Shaping a minibinder for the molybdopterin synthase sulfur carrier subunit

A binder for this site on the molybdopterin synthase sulfur carrier subunit has a mixed surface to cover. Tryptophan and leucine side chains project from the target's strands, charged residues lie close by, and much of the rest is loop, including a glycine-rich tail that carries a phenylalanine. The problem is to shield the nonpolar groups from water while leaving the polar ones with partners.

The target sequence is: MPKVTVRYWAAAKAAAGVAEEPYDADTLADALAAVRARHPGELTRVLQRCSFLVDGDPVGTRAHETVRLAEGGTVEVLPPFAGG

The starting design is a helical minibinder of 94 residues: NSYAKLAAAGLTYAQVRADVTRILRGLMRALRYLFRKARRLLASGKISKAQKAELRDQIKEKWDLFMQLKKKHKIDIDAKEIKKEVKKTVKALQ

The two are predicted to dock like this:
């Protein structure tokens, strides 16, 4: 399984309690399931409203199970930003 | 070439650019909110060192992400006024 870094921004960072964490996952769906398992409280609720970047690219409307992760890649977790 | 890779994954150039543009506009709105909040708190005379640091961190975080996405996806969005406000506001929060 690829080793990836999950980075949290804004409300997601506050809910996670850390700026980033490593995960082993083949797909975005697997990574997010692992994030929810590690953070079953507020971060799991925040994730419902988030959009994601994989290696800097938006996921868009793709099903998360179809989004493959690369070794050394990143997943950026972007909640709706305040005031906006 | 990131767009060729995204096309292979079933995304169009227009879809990618629309998604990134939406994120950039959201970041600009969030930054404008933070500029107003900083101005109000500075004018109050009651802003703590910790509050200044938190506001600087929030502004820098959003600006860094804005610039990262704008550059990577080559989005032509006018950011001159926002850049000027970021610099001015971060300096005022020293």
């Amino acid at each position: 399984m690829p080793k990836v870094t999950v980075r949290y921004w804004a409300a997601a960072k506050a809910a996670a309690g850390v700026a980033e964490e490593p995960y082993d996952a083949d797909t975005l769906a697997d990574a997010l399931a692992a994030v929810r398992a590690r953070h079953p409280g507020e971060l799991t609720r925040v994730l419902q409203r988030c959009s994601f970047l994989v290696d800097g690219d938006p996921v868009g409307t793709r099903a998360h199970e179809t989004v493959r992760l690369a070794e050394g890649g990143t997943v950026e977790v972007l909640p709706p930003f305040a005031g906006g | 070439n990131s767009y060729a890779k995204l096309a292979a994954a079933g995304l169009t150039y227009a879809q990618v650019r629309a998604d990134v543009t939406r994120i950039l506009r959201g970041l600009m709105r969030a930054l404008r909110y933070l500029f107003r909040k900083a101005r109000r708190l500075l004018a109050s005379g009651k802003i703590s060192k910790a509050q200044k640091a938190e506001l600087r961190d929030q502004i820098k975080e959003k600006w860094d992400l804005f610039m990262q996405l704008k550059k990577k996806h080559k989005i032509d969005i006018d950011a001159k006024e926002i850049k000027k406000e970021v610099k001015k506001t971060v300096k005022a929060l020293q």

However plausible they look, the structures and binding effects described here are predictions, and none has been measured.

In the starting model, the binder's second helix runs past the target's Pro58, Leu78 and Phe81, while its third helix covers Trp9 and Leu53 and reaches the loop at Gly56 and Asp57. Each design is compared with the parent sequence, meaning the best one so far.

The first design carries A30Y, in the second helix, and is predicted to bind worse. Ala30 rests against the target's Phe81, whereas the tyrosine variant cannot be placed on the target with confidence. Aromatic rings often pair well, but a large, rigid one may not fit here.

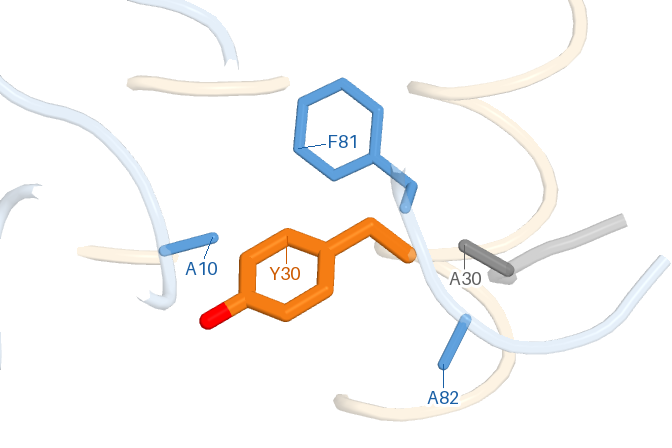
A30Y beside the target's Ala10, Phe81 and Ala82, with the old side chain in gray, the new one in orange and target residues in blue. Here and below, any dashes link polar atoms that lie close in one sampled model; the text counts only contacts that most of the models share.

L27N, one turn earlier in the same helix, is computed to be unfavorable. Leu27 also lies against the target's Phe81, and with asparagine no reliable complex emerges. A shorter, polar amide is probably a poor cover for a phenyl ring.

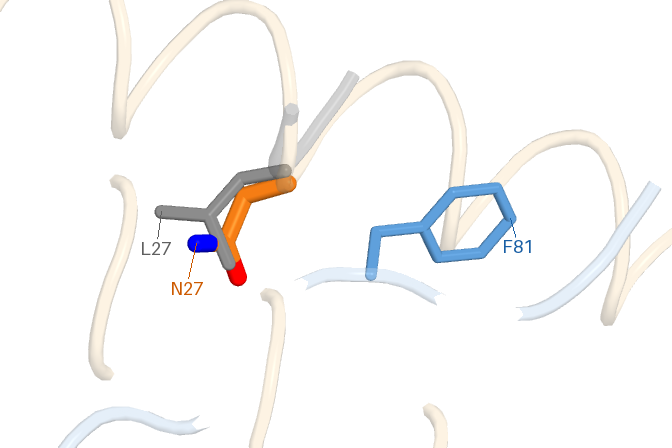
L27N next to the target's Phe81.

In the third helix, K72Y is predicted to diminish binding greatly. Lys72 lies along the target's Gly56 and forms a salt bridge with Asp57. The variant's placement is uncertain, but a neutral tyrosine cannot keep that charge pair, which likely accounts for part of the loss.

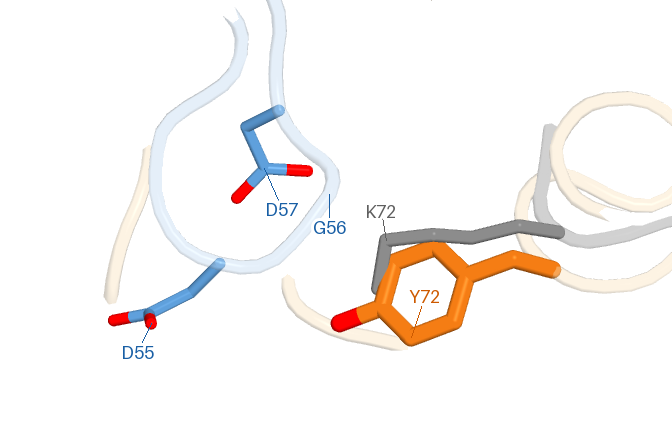
K72Y at the target's Asp55, Gly56 and Asp57.

The design with Y33S is a poorer predicted binder. Tyr33, in the second helix, leans on Gly83 in the target's tail. Glycine leaves its backbone open to a broad ring, and serine may be too small to cover it, though there is no dependable model of the variant to confirm this.

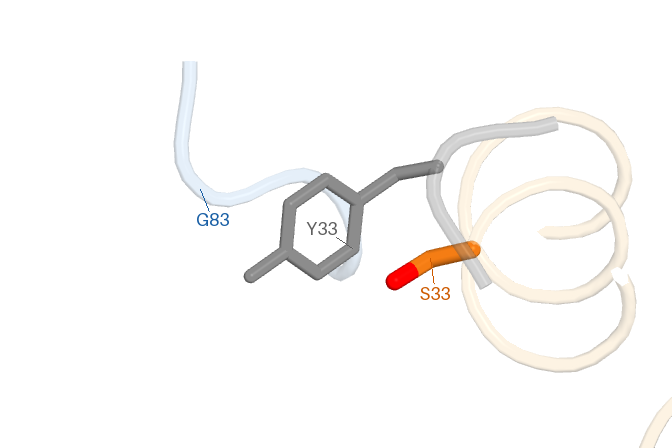
Y33S near the target's Gly83.

L6K, in the first helix, is predicted to be harmful. Leu6 touches the target's Asp57, so a lysine might seem to offer a salt bridge, yet the variant settles into no convincing arrangement. Leucine's packing may be worth more here than a flexible charge near an acid.

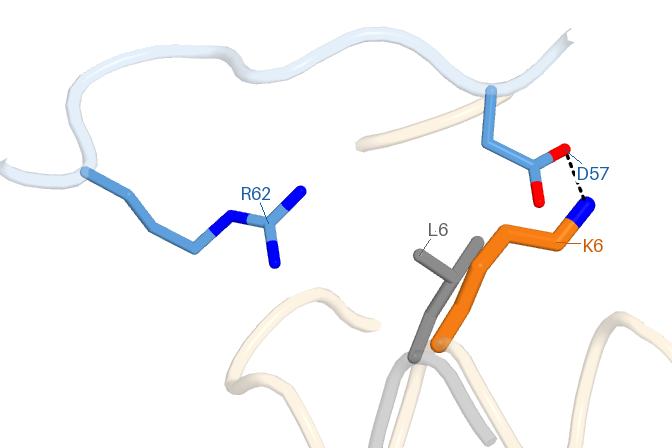
L6K with the target's Asp57 and Arg62.

With I23R, in the second helix, the design is predicted to bind far worse. Ile23 meets Leu78 on a target strand, and the arginine variant has no well-defined binding mode. The likely cost is that of pushing a long, charged group into a nonpolar contact.

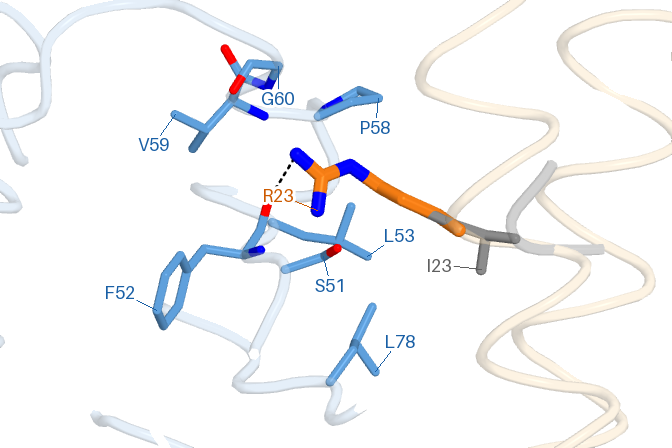
I23R among target residues including Leu53, Pro58 and Leu78.

Combining L27I, Q68Y and H73S is computed to be unfavorable. In the parent sequence, Leu27 touches the target's Phe81, while on the third helix Gln68 hydrogen-bonds to Glu76 and His73 to the backbone of Gly56. The edits could disturb any of these, and with the complex unresolved the loss cannot be assigned to one.

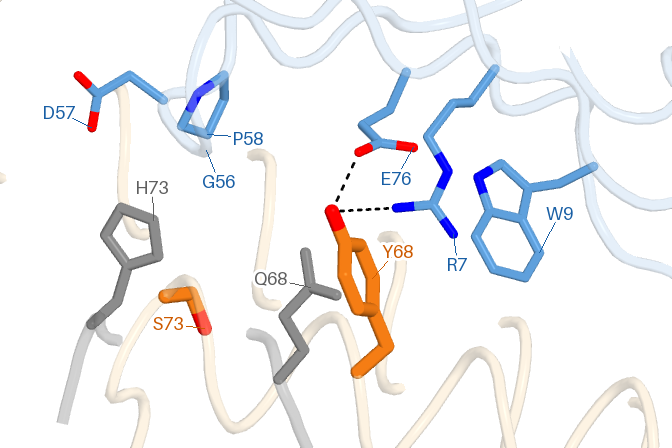
Q68Y and H73S with target residues including Gly56, Asp57 and Glu76.

A9S, A30Y and L69Y together give a far poorer predicted binder. Ala9, in the first helix, only grazes the target's Arg62, whereas Ala30 contacts Phe81 and the third helix's Leu69 contacts Leu53. No trustworthy complex results. A30Y is already unfavorable alone, and another bulky ring at position 69 may add crowding.

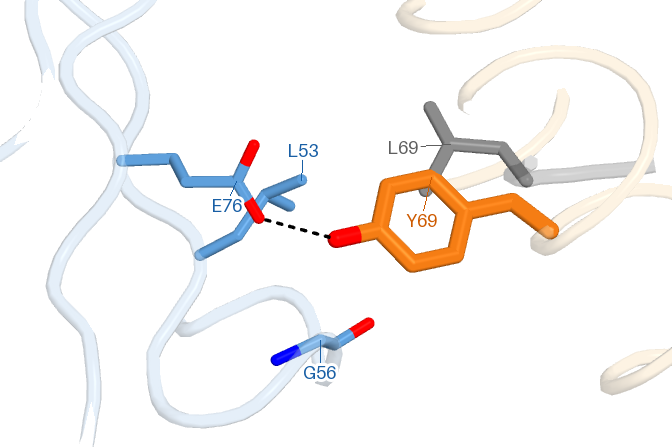
L69Y beside the target's Leu53, Gly56 and Glu76.

A design with D19H, Y33Q and L69I is predicted to bind worse. The original residues lie against the target's Pro58, Gly83 and Leu53, respectively, and where their replacements sit is unclear. Losing the ring at position 33 may contribute, as Y33S suggests, but none of these edits is tested alone.

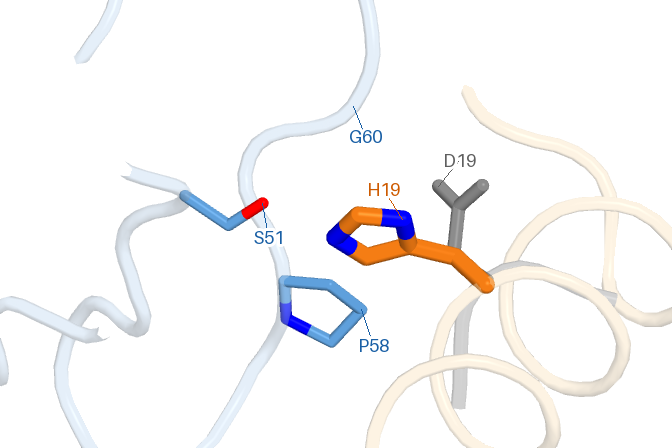
D19H near the target's Ser51, Pro58 and Gly60.

K72T is predicted to diminish binding, so the starting design remains the parent sequence. The variant cannot be positioned reliably, and threonine, like tyrosine, lacks the charge to pair with the target's Asp57. Losses with both a small and a large neutral residue suggest that lysine's charge matters.

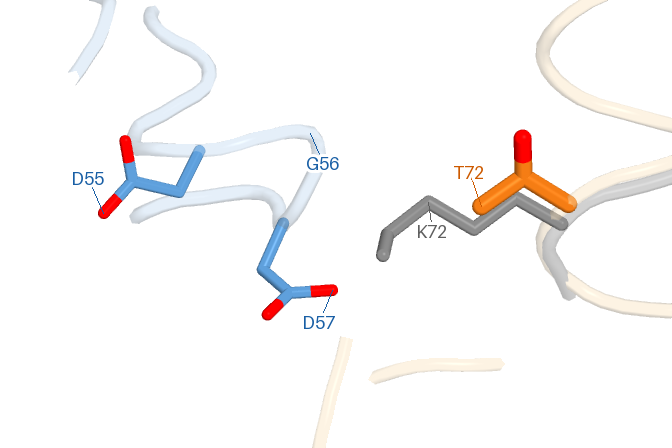
K72T at the target's Asp55, Gly56 and Asp57.

E61R, in the third helix, is predicted to boost binding greatly, and this design becomes the parent sequence. Glu61 rests on the target's Trp9 and forms a salt bridge with Lys13. Arg61 keeps the tryptophan contact and hydrogen-bonds to the backbone of the target's Tyr8 and Ala19, although it comes close to the positive Arg7 and Lys13. Arginine can donate hydrogen bonds to backbone carbonyls, as glutamate cannot, and this plausibly outweighs the repulsion.

Other contacts adjust as well and may share in the gain. The binder's Ile23 now reaches the target's Leu53, Leu69 reaches Gly56, and Lys62 moves from Phe81 to Trp9, while Gln68 loses its hydrogen bond to Glu76.

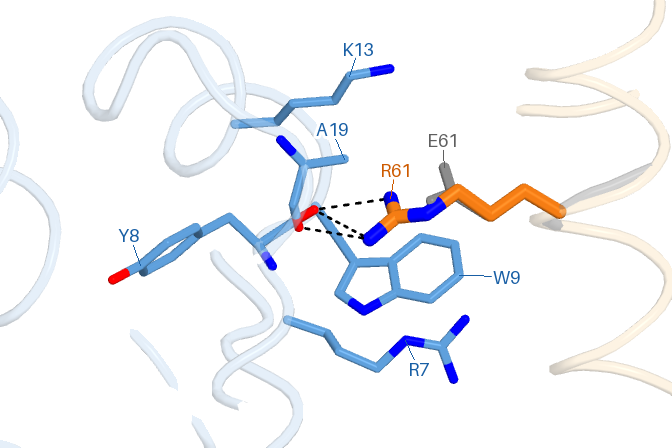
E61R with the target's Arg7, Tyr8, Trp9, Lys13 and Ala19, the old binder laid onto the new pose.

On this background, D19V is computed to be strongly unfavorable. Asp19, in the second helix, sits against the target's Pro58. Valine might seem a natural partner for a proline ring, but the variant yields no credible complex, and the old contact does not explain so large a loss.

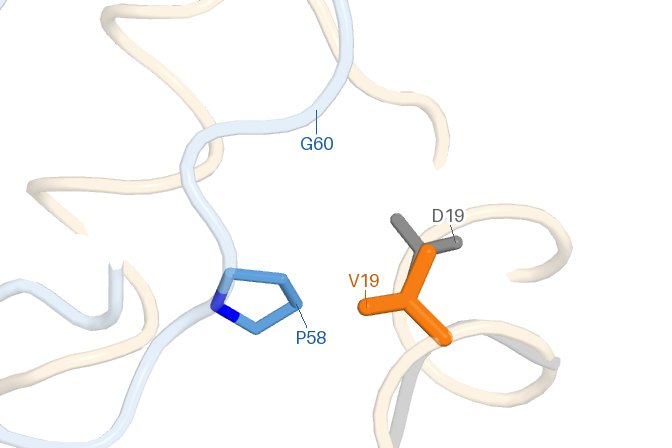
D19V beside the target's Pro58 and Gly60, the variant laid onto the earlier design's pose.

The design combining L11A, R61Y and L65I is predicted to bind far worse. Leu11, in a binder loop, touches the target's Arg62, while alanine holds no lasting contact. Tyr61 meets the target's Trp9, Ala10, Leu78 and Phe81 but gives up arginine's backbone hydrogen bonds, and Ile65 keeps Trp9 and adds Leu78. The binder also shifts, gaining some contacts while Leu6, Val16 and Ile23 leave the target's Asp57, Pro58 and Leu53. Wider packing by one residue can thus accompany a poorer interface overall, although no single edit can be blamed.

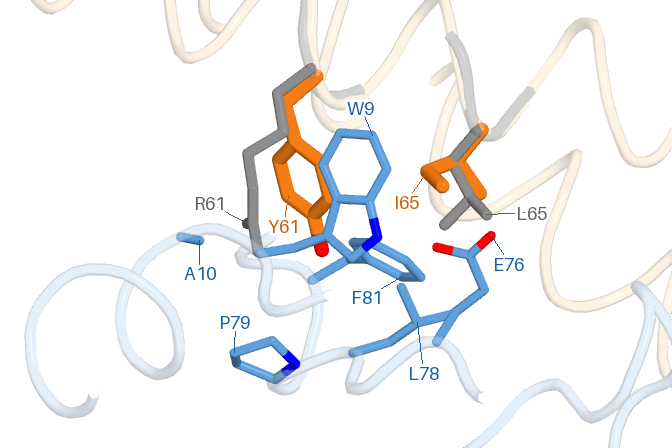
R61Y and L65I with target residues including Trp9, Leu78 and Phe81, the old binder laid onto the new pose.

Q58D, K62H and Q68R, all in the third helix, are together predicted to be helpful and pass into the parent sequence. Gln58 only brushes the target's Lys13, whereas Asp58 forms a salt bridge with it, restoring the acidic partner that E61R removed. His62 lies on the target's Trp9, as the lysine does. Gln68 hardly reaches the target's Gly56, but Arg68 pairs with Glu76, at the price of approaching Arg7. The new charge pairs are a reasonable explanation, though the credit belongs to the group.

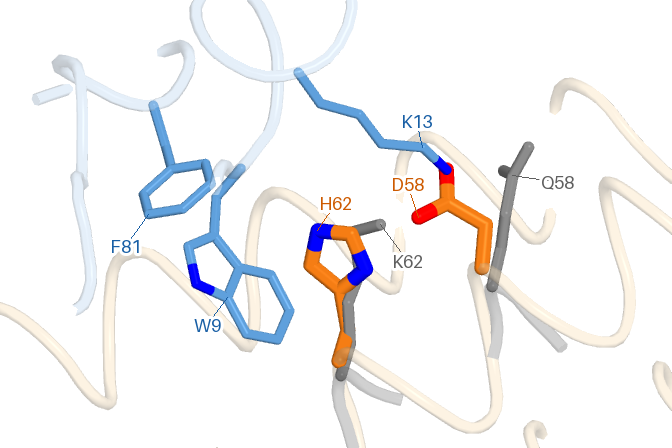
K62H and Q58D with the target's Trp9, Lys13 and Phe81.

Introducing L27H, A30M and L69R is predicted to be very harmful. Leu27 and Ala30 cover the target's Phe81, and Leu69 covers Leu53 and Gly56. The variant's binding geometry is undetermined, but polar or charged groups in place of the leucines probably spoil nonpolar contacts. Methionine's part cannot be separated out.

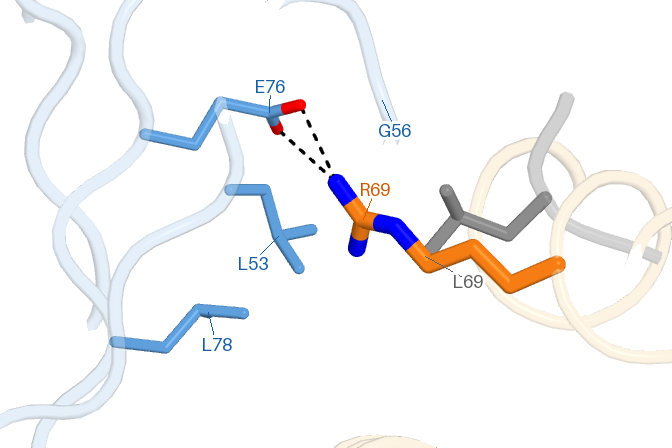
L69R among the target's Leu53, Gly56, Glu76 and Leu78.

H73L gives a much poorer predicted binder. His73 hydrogen-bonds to the backbone of the target's Gly56 and rests against Asp57. A leucine side chain cannot make that bond, which may be why no clear docking arrangement appears.

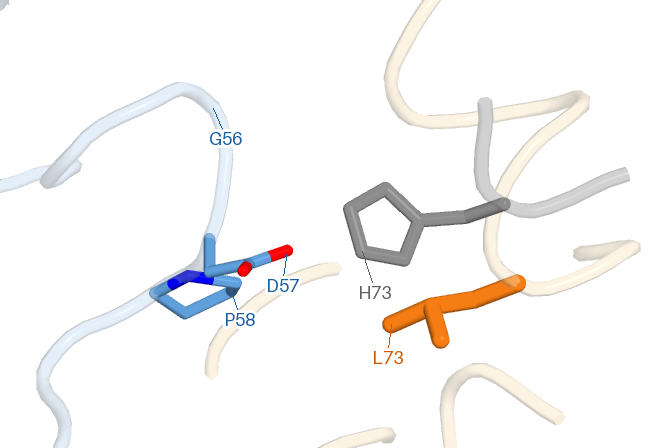
H73L at the target's Gly56, Asp57 and Pro58.

R22N, in the second helix, is predicted to be harmless but brings no clear gain, so it is not carried forward. Arg22 just skims the target's Ser51, and Asn22 makes no consistent contact. There seems to be little here to lose.

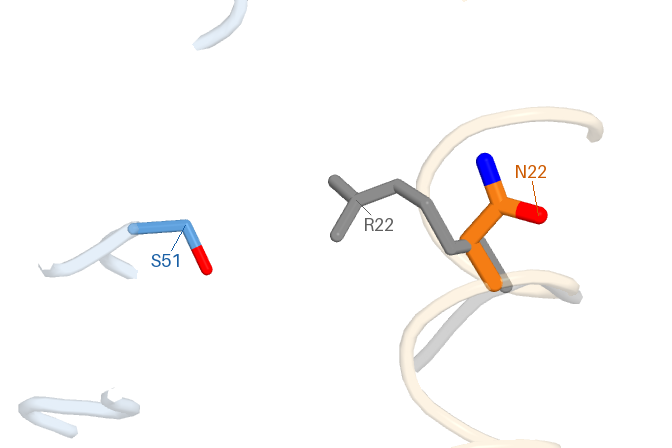
R22N near the target's Ser51.

A30E is computed to be favorable and is kept. Like alanine, Glu30 lies against the target's Phe81, but it also hydrogen-bonds to the backbone of Ala82, and the binder's Arg29 gains a contact with that same residue. The earlier loss with tyrosine is therefore unlikely to mean that only a tiny residue fits. A slender, flexible side chain can apparently pass along the ring and present its polar tip to the backbone.

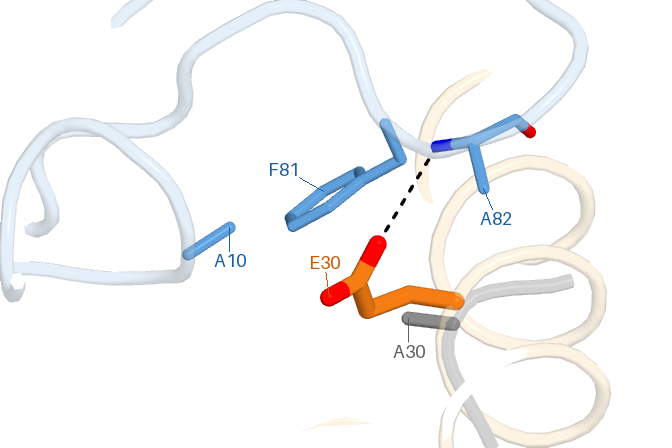
A30E beside the target's Ala10, Phe81 and Ala82.

The best design of the series carries A30E, Q58D, E61R, K62H and Q68R. Its interface is modelled with confidence, and it is predicted to bind far better than the starting design. Its sequence is: NSYAKLAAAGLTYAQVRADVTRILRGLMRELRYLFRKARRLLASGKISKAQKAELRDDIKRHWDLFMRLKKKHKIDIDAKEIKKEVKKTVKALQ

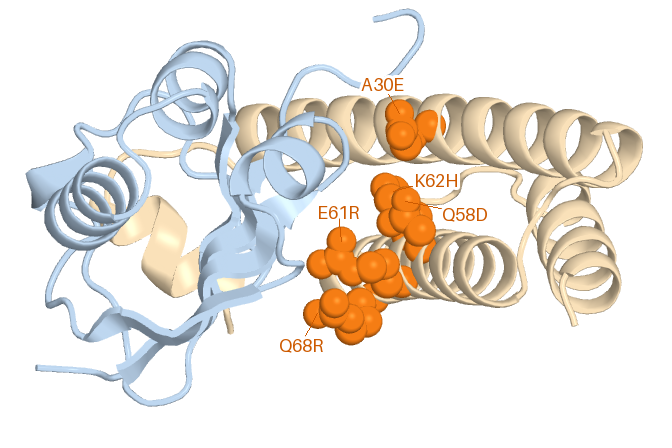
The whole final complex, with the target in pale blue, the binder in pale orange and the side chains that differ from the start as orange spheres.

For this target, the predictions favor a nonpolar center bordered by well-placed polar groups. In the center, the binder's Ile23 and Leu69 cover the patch around the target's Leu53 and Leu78, Leu27 covers Phe81, and Leu65 joins His62 on Trp9. Aliphatic side chains suit positions 23 and 27, and probably 65 and 69, which are varied only alongside other edits.

Around that center, the predictions favor side chains that hydrogen-bond to the target's backbone: Arg61 to Tyr8 and Ala19, His73 to Gly56, and Glu30 to Ala82. They also favor a positive Lys72 opposite the target's Asp57 and, less certainly, a negative Asp58 opposite Lys13. The case for Arg68 is weaker, since its salt bridge to Glu76 is absent from the final model. The binder's Leu6, Asp19 and Tyr33 are best retained, while position 22 tolerates asparagine. The changes to avoid, on these predictions, are polar or charged groups in the nonpolar center, a bulky ring at position 30, and replacements that remove the polar contacts at positions 61, 72 and 73.